# Design review: a nanobody against copper/zinc superoxide dismutase

A lone tryptophan stood out at the target site, set in a stretch of beta strands bordered by loops. The target was the copper/zinc superoxide dismutase (SODC) of Actinoalloteichus, and the binder was a 120-residue nanobody. All structures and outcomes here were computed, and none was measured in an assay.

Target sequence: MVPTGSKVAVTAWGLWDGRTNIVLGVTGLTPGHAYGAHLHQEPCGDEPEDAGPHYQNEVDPVQPSVDPAYANPENEVWLDFTPDADGEAVAMTSVGWRPTGSERRSVVIHAHHTATGEGEAGTAGERLACVTVRA

Starting nanobody: QVQLVETGGGLVQAGGSLRLSCAASGNISDIFFMGWFRQAPGKQRELVAAIFIKGRIMYADSVKGRFTISRDNTKGSVYLQMNSLKPEDTAVYYCAADEWVPLGEDLKYWGRGTQVTVSS

Predicted complex (target, then binder):
Amino acid sequence: MVPTGSKVAVTAWGLWDGRTNIVLGVTGLTPGHAYGAHLHQEPCGDEPEDAGPHYQNEVDPVQPSVDPAYANPENEVWLDFTPDADGEAVAMTSVGWRPTGSERRSVVIHAHHTATGEGEAGTAGERLACVTVRA
Amino acid sequence: QVQLVETGGGLVQAGGSLRLSCAASGNISDIFFMGWFRQAPGKQRELVAAIFIKGRIMYADSVKGRFTISRDNTKGSVYLQMNSLKPEDTAVYYCAADEWVPLGEDLKYWGRGTQVTVSS
């Protein structure tokens, strides 16, 4: 659930050693509420599920992926954040690889912070907002 | 459109200081990110320092404590104060910016760069 007047921006760049930095900026979200955010395989579409599953560097053969060996912040891009008193946040993460195989993907903001436990790893609830990115 | 012009590069002795300036012109009201990247010969471009909305700042580990990024919103300029310079800081320094968009993209605006050479 994203309030009217909210803004989302995603900036990404590669590093000389093959790493990728991704930064998510948000305004106008609920102060103090913990959100999950992840890189997804597909660009945004008309439906939340059109963004597809999380992008994984090493793809879990069991889908949907909830195995912490695959659904973790080193094999996926996680950008979890909690907005400050002004409803603003900047989240950054770095992964040791670059996404391949597509010119466009998405970052999806979810209703809850990202779970890490067995059988639920990578889950963060309802898909609230989607930003198509060029990775 | 936003245009970025860097100034302030040059040759300096190790231990010395330089101040880089980035003048931004055009429609700058929607800029989410402004920052400095550098590229040494034979290497890929790397982030040096960035400033985001509400003055949030990031630095590369290699420059923390030596470099300071700041912004003058009145002039639309971003500055990089570089102290205690080392030969390994030698590179072309680029100003870069990105804007709020419903479709996220790679960094949209880049300056032409300014050379910084630190002699040993």

Residues were numbered sequentially along each chain, not by an antibody scheme. Every replacement was made in the working design, the best nanobody up to that round.

## Round 1: Phe32Leu

Phe32Leu seemed to diminish predicted affinity. It exchanged an aromatic ring in CDR1 for a smaller aliphatic group. Neither version could be placed reliably on the target, so no contact explained the decline, and the starting design was kept.

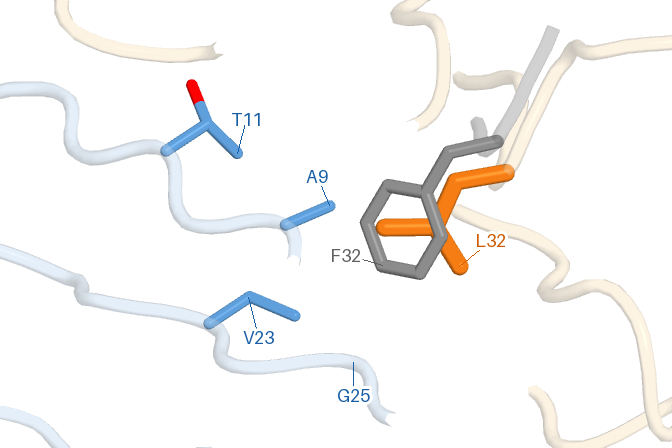
Phe32Leu near target Ala9, Thr11, Val23 and Gly25, with the old side chain gray, the new one orange and target residues blue. These views use one predicted model apiece and draw its polar contacts as dashes; some don't hold up in repeat predictions, and the text doesn't count them.

## Round 2: Phe52Gly

Introducing Phe52Gly lowered predicted binding. Glycine removed a hydrophobic side chain from CDR2 and may have loosened the loop, but both poses were too uncertain to support an explanation. Phe52 stayed.

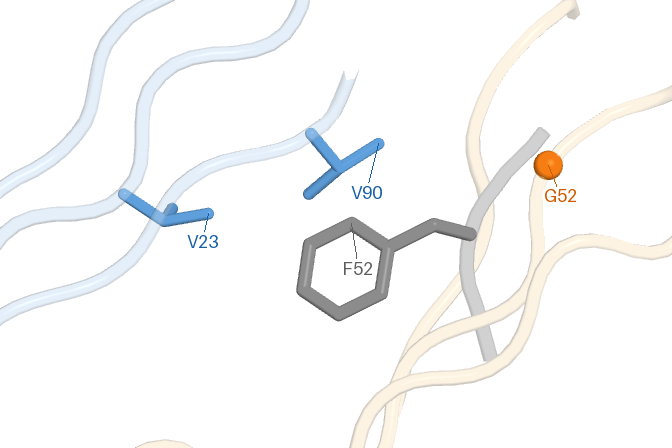
Phe52Gly beside target Val23 and Val90.

## Round 3: Phe32Glu, Gly104Leu and Asp106Phe

Together, Phe32Glu, Gly104Leu and Asp106Phe had this effect: they lowered computed affinity. CDR1 gained a charge and CDR3 gained hydrophobic bulk. The pose remained unresolved, no single replacement could be blamed, and all were dropped.

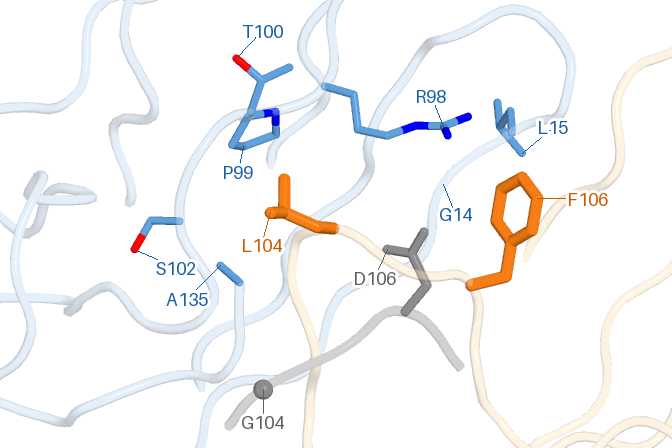
Gly104Leu and Asp106Phe, with the old binder laid onto the new pose, near target Gly14, Leu15, Arg98 and Pro99.

## Round 4: Trp100Glu

Against the target, the Trp100Glu form was predicted to perform worse than the working design. An acid may have been a poor substitute for a large ring in CDR3, although there was still no dependable pose to show why. It was not kept.

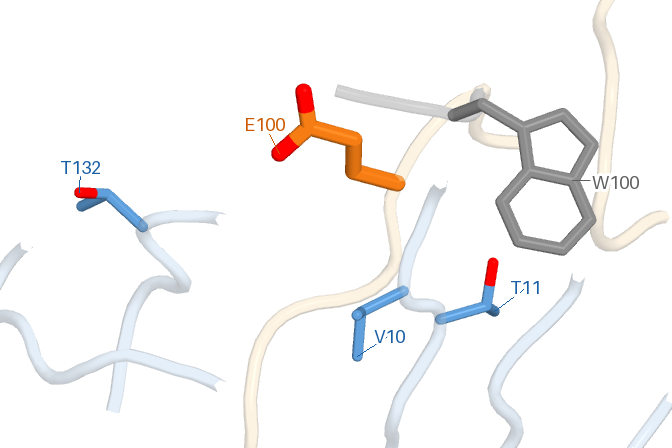
Trp100Glu, with the old binder laid onto the new pose, near target Val10, Thr11 and Thr132.

## Round 5: Trp100Phe, Leu103Ile and Asp106Ser

Trp100Phe, Leu103Ile and Asp106Ser, all in CDR3, seemed to enhance predicted affinity, and a credible pose emerged. Phe100 lay across target Lys7, Val8 and Ala9 on one strand and Gly25, Val26 and Thr27 on another, where the small alanine and glycine plausibly left room for a ring. Ile103 rested against target Ser6, Val8 and Ala129, while Ser106 hydrogen-bonded to the backbone of target Val10. The credit could not be divided, and all three entered the working design.

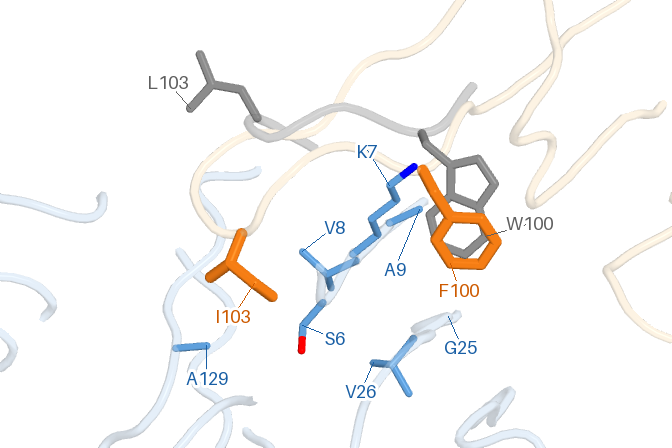
Trp100Phe and Leu103Ile among target Ser6, Lys7, Val8, Ala9, Gly25, Val26 and Ala129.

## Round 6: Pro102His

Introducing Pro102His raised predicted binding. The CDR3 proline had only grazed target Ser6 and Lys7, whereas histidine leaned on target Gly5 and Lys7 and hydrogen-bonded to the Ser6 backbone. Ile103 lost contact with target Val8 and Ala129, and Gly104 lost a backbone hydrogen bond to target Cys130. Relief from proline's rigid backbone may have outweighed those losses. His102 was carried forward.

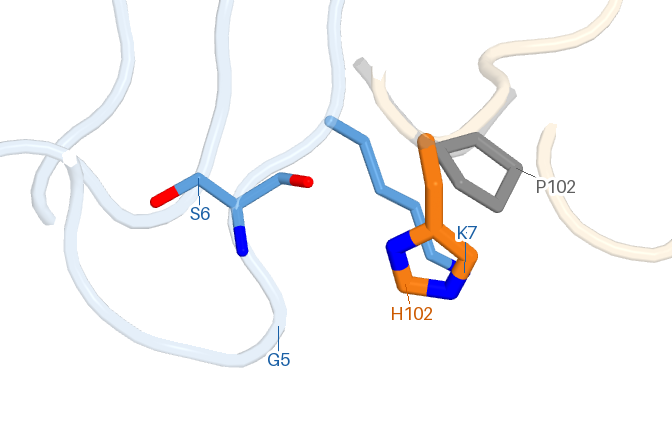
Pro102His beside target Gly5, Ser6 and Lys7.

## Round 7: Asp98Val

Asp98Val did this to the binder: it raised computed affinity greatly. The CDR3 aspartate had hydrogen-bonded to target Thr11, and valine nestled against that residue instead. Binder Phe33 also reached Thr11, while Ser106 gained packing with target Val10 and a backbone hydrogen bond with target Thr132. Binder Arg56 lost its bond to the backbone of target Val90, and His102 left target Lys7.

A compact nonpolar group probably suited the threonine's methyl group and avoided the cost of burying a charge. Val98 joined the working design.

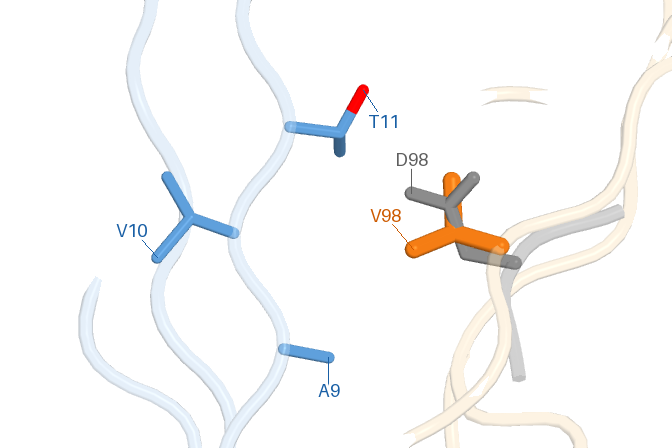
Asp98Val beside target Ala9, Val10 and Thr11.

## Round 8: Val98Ile

The Val98Ile form was predicted to perform far worse than the working design. Isoleucine still met target Thr11, but binder Phe33 no longer did, and Ser106 lost its packing with target Val10. The extra carbon may have wedged its neighbors away from the strand. Valine was retained.

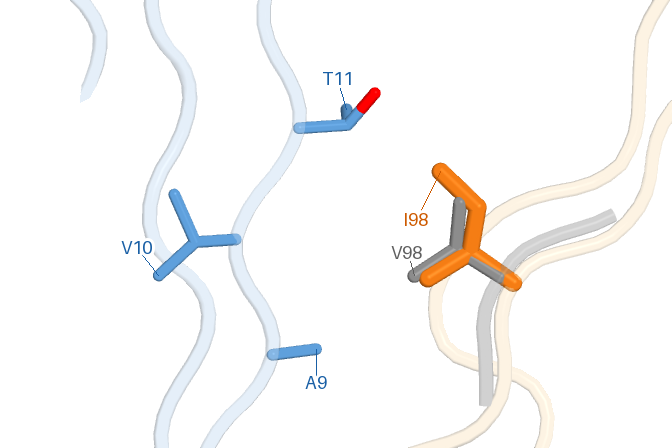
Val98Ile beside target Ala9, Val10 and Thr11.

## Round 9: Phe32Val, Phe100Gln and Gly104Tyr

Phe32Val, Phe100Gln and Gly104Tyr seemed to diminish predicted affinity sharply. Phe32 had covered target Ala9, Val23, Leu24, Gly25 and Val90, adjoining the patch under Phe100, and Gly104 had paired with the backbone of target Thr132. Afterward the binder could no longer be placed reliably. Losing both rings was a plausible cause, but so was the bulk at position 104. The set was discarded.

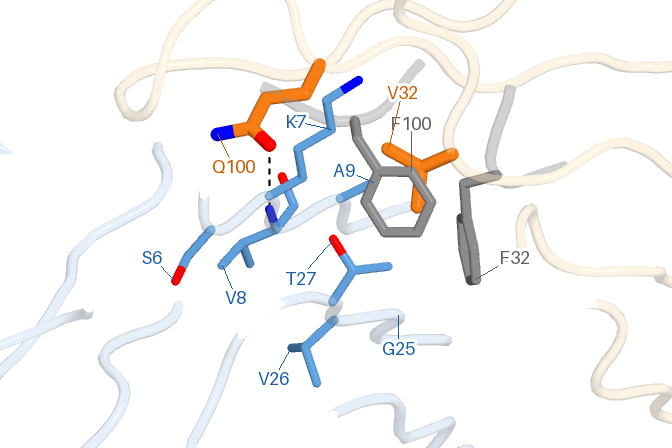
Phe100Gln and Phe32Val near target Lys7, Val8, Ala9, Gly25, Val26 and Thr27.

## Round 10: Lys54Arg, Val98Ile and Glu105Thr

Introducing Lys54Arg, Val98Ile and Glu105Thr lowered predicted binding substantially. In CDR2, Lys54 had formed salt bridges with target Asp84, Asp86 and Glu88, and arginine let go of Asp84. In CDR3, Glu105 had bridged to target Arg104 and Arg134 and lain against Thr132, whereas the short, neutral threonine merely brushed Thr132 and Arg134. Binder Phe52 also left target Met92, and Lys108 lost its bond to the backbone of target Ala12.

Weaker charge pairing may have contributed, but Val98Ile alone had already caused a large decline. None was adopted.

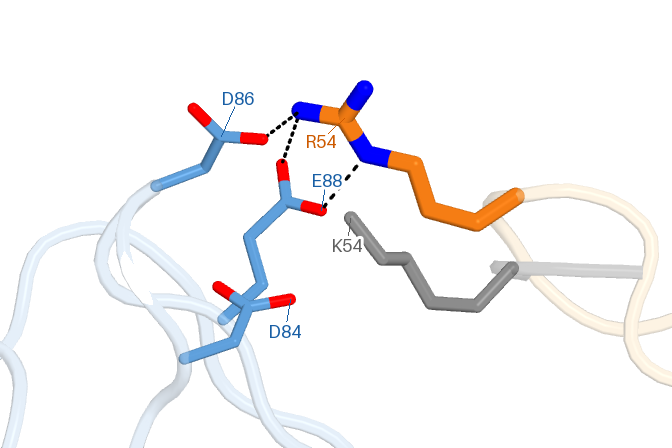
Lys54Arg facing target Asp84, Asp86 and Glu88.

## Round 11: His102Arg

For His102Arg, the result was this: computed affinity stayed about the same. Arginine gave up the hydrogen bond to target Ser6 and lay along target Lys7 despite their like charges. That bond therefore looked dispensable, and the earlier gain may have owed more to removing proline. His102 stayed.

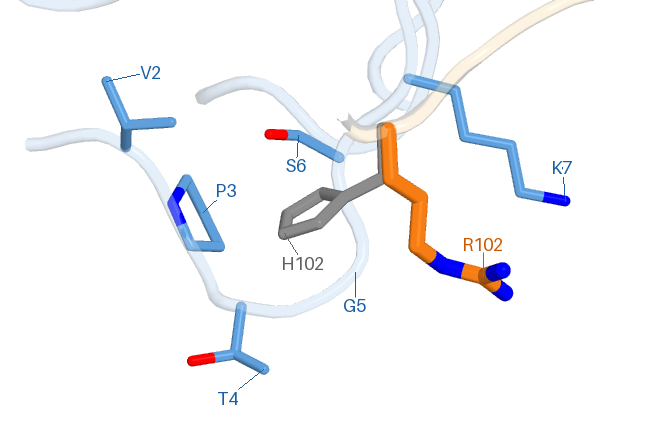
His102Arg alongside target Val2 through Lys7.

## Round 12: Ser106Tyr

Against the target, the modelled Ser106Tyr form performed far worse than the working design. Serine had sat against target Val10 and hydrogen-bonded with the backbones of Val10 and Thr132. Tyrosine traded these for contact with target Val133 and Arg134.

Binder His102 and Ile103 regained earlier contacts, but Asp30, Phe32 and Phe52 lost packing with target Lys7, Leu24 and Met92, respectively. The ring was probably too large for a position so close to the target backbone. Serine was kept.

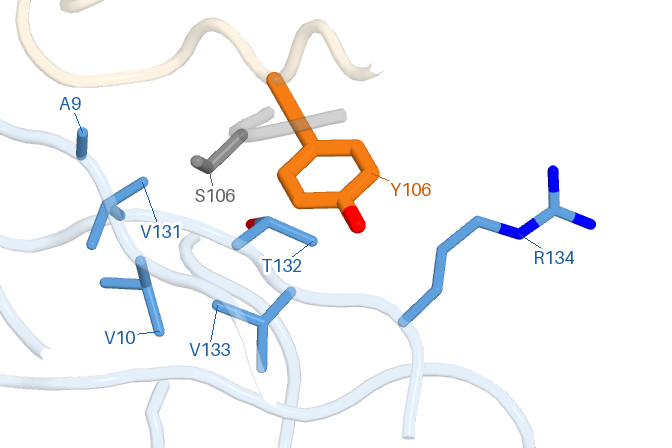
Ser106Tyr near target Val10, Thr132, Val133 and Arg134.

## Round 13: Phe32Leu, Phe52Tyr and Glu99Asp

Phe32Leu, Phe52Tyr and Glu99Asp appeared to weaken predicted affinity severely. Leu32 reached target Ala9 and Gly25 but no longer Val23, Leu24 or Val90. Tyr52 preserved contact with target Val23 and Met92, and CDR3 position 99 hardly met the target in either form. Binder Phe33 left target Thr11, and His102 lost its bond to target Ser6. The smaller footprint at position 32 was a likely contributor, consistent with round 1, though not isolated here. All three were dropped.

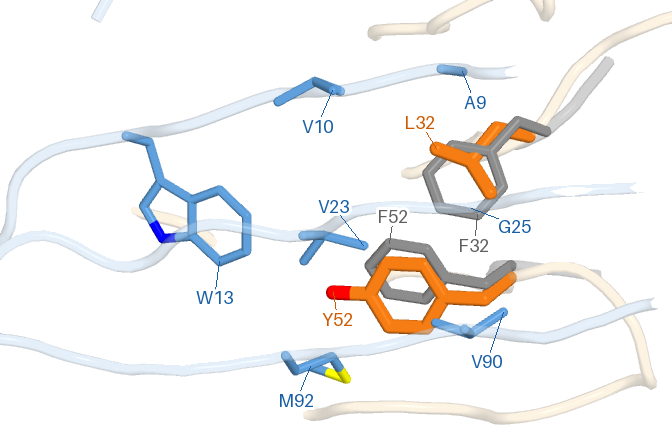
Phe32Leu and Phe52Tyr near target Ala9, Trp13, Val23, Gly25, Val90 and Met92.

## Round 14: Asp30Asn

Introducing Asp30Asn left predicted binding essentially intact. The CDR1 aspartate had rested against target Lys7 in a salt bridge, and asparagine hydrogen-bonded to the same lysine. A neutral polar partner apparently sufficed, though the working design kept Asp30.

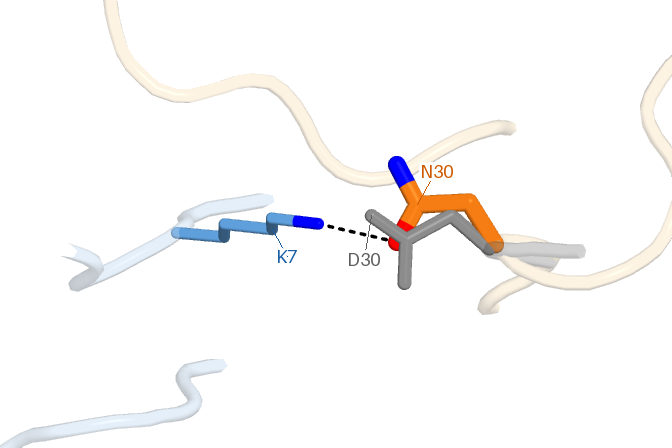
Asp30Asn beside target Lys7.

## Round 15: His102Thr

His102Thr had this effect: it kept computed affinity roughly unchanged. Threonine exchanged the bond to target Ser6 for contact with target Lys7, again suggesting that quite different polar side chains could serve here. Histidine remained.

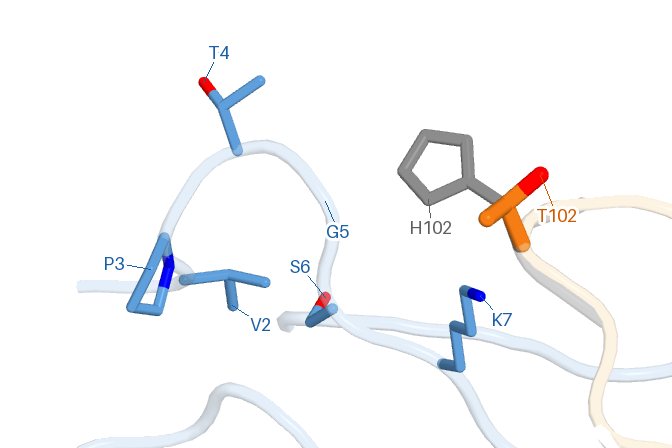
His102Thr alongside target Val2 through Lys7.

## Round 16: Ile53Phe, Lys54Asn and Ser106Asn

The form with Ile53Phe, Lys54Asn and Ser106Asn was predicted to fare far worse than the working design. In CDR2, Phe53 extended isoleucine's contact with target Val90 to Thr27 and Glu88, while Asn54 lost every salt bridge and only skimmed Val90. Asn106 kept serine's hydrogen bonds but leaned on target Ala9 instead of Val10. Binder Phe52 gained contact with target Val90, and His102 with target Lys7.

The added packing may have failed to repay the lost charge pairing, but the replacements were not tested separately. The set was discarded.

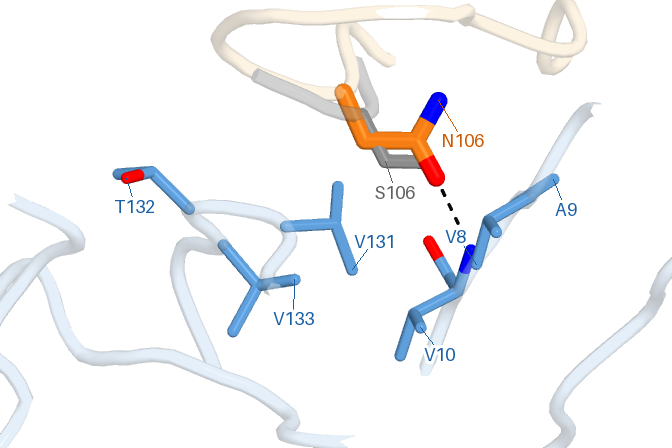
Ser106Asn near target Ala9, Val10 and Thr132.

## Round 17: Gly104Ala

Gly104Ala seemed to diminish predicted affinity greatly. Alanine lost the backbone hydrogen bond with target Thr132 and made only glancing contact with Val131. Binder Phe52 left target Met92, while His102 reached target Lys7. The loop may have needed a backbone shape or close approach that only glycine allowed, and Gly104 stayed.

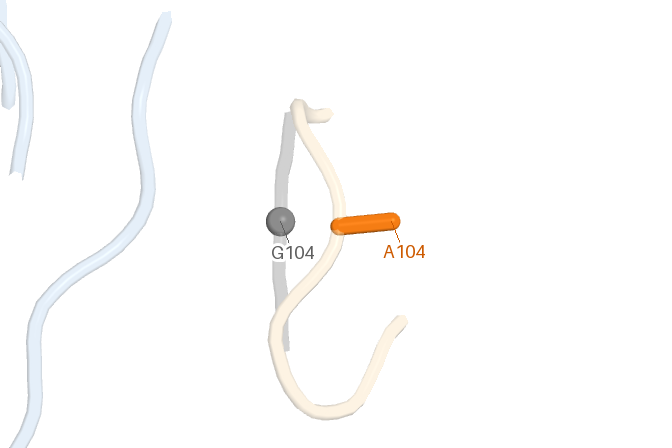
Gly104Ala, with no target residue near enough to be drawn.

## Round 18: Gly104Leu

Introducing Gly104Leu lowered predicted binding steeply. Yet leucine preserved the backbone bond with target Thr132 and reached target Cys44, while binder Arg56, His102 and Glu105 gained interactions with target Val90, Lys7 and Arg134, respectively. Binder Asp30 and Ser106 lost packing with target Lys7 and Val10. These mixed changes did not explain so large a decline, and loop strain remained a possible cause. Leucine was not adopted.

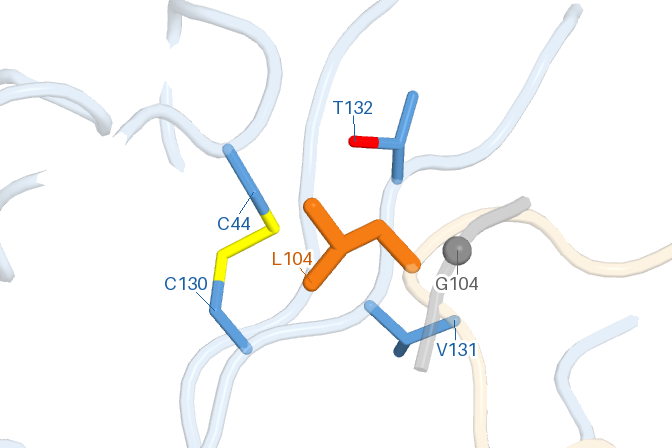
Gly104Leu near target Cys44, Cys130, Val131 and Thr132.

## The final design and what the target favored

The best design came from round 7 and carried Asp98Val, Trp100Phe, Pro102His, Leu103Ile and Asp106Ser. It was predicted to bind far better than the start, through a confidently modelled interface.

Final nanobody: QVQLVETGGGLVQAGGSLRLSCAASGNISDIFFMGWFRQAPGKQRELVAAIFIKGRIMYADSVKGRFTISRDNTKGSVYLQMNSLKPEDTAVYYCAAVEFVHIGESLKYWGRGTQVTVSS

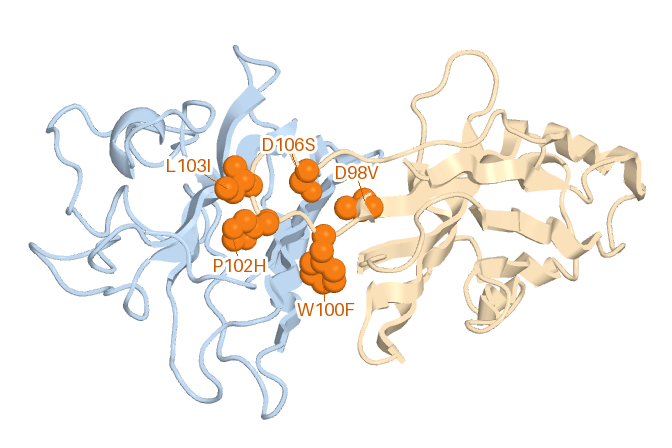
The final complex, with the target pale blue, the binder pale orange and side chains that differ from the start as orange spheres.

The predictions favored phenylalanines at binder positions 32 and 100, covering the strands around target Ala9 and Gly25, and valine at 98 against target Thr11. Binder Phe52 and Ile53 extended the nonpolar cover to target Val23, Met92 and Val90. The site's tryptophan, Trp13, was met by binder Met58 and framework Phe37 and Leu47, none of which was varied.

In CDR3, the predictions favored small residues close to the target backbone, with Gly104 and Ser106 pairing with target Thr132 and Ser106 also bonding to Val10. Complementary charges completed the interface: binder Lys54 faced target Asp84, Asp86 and Glu88, and binder Glu105 faced target Arg104 and Arg134, although neither was tested alone.

Binder positions 30 and 102 tolerated the polar alternatives tried. The predictions disfavored proline at 102, aspartate or isoleucine at 98, added bulk at 104, a large ring at 106, and designs that gave up the aromatic rings at 32, 52 or 100.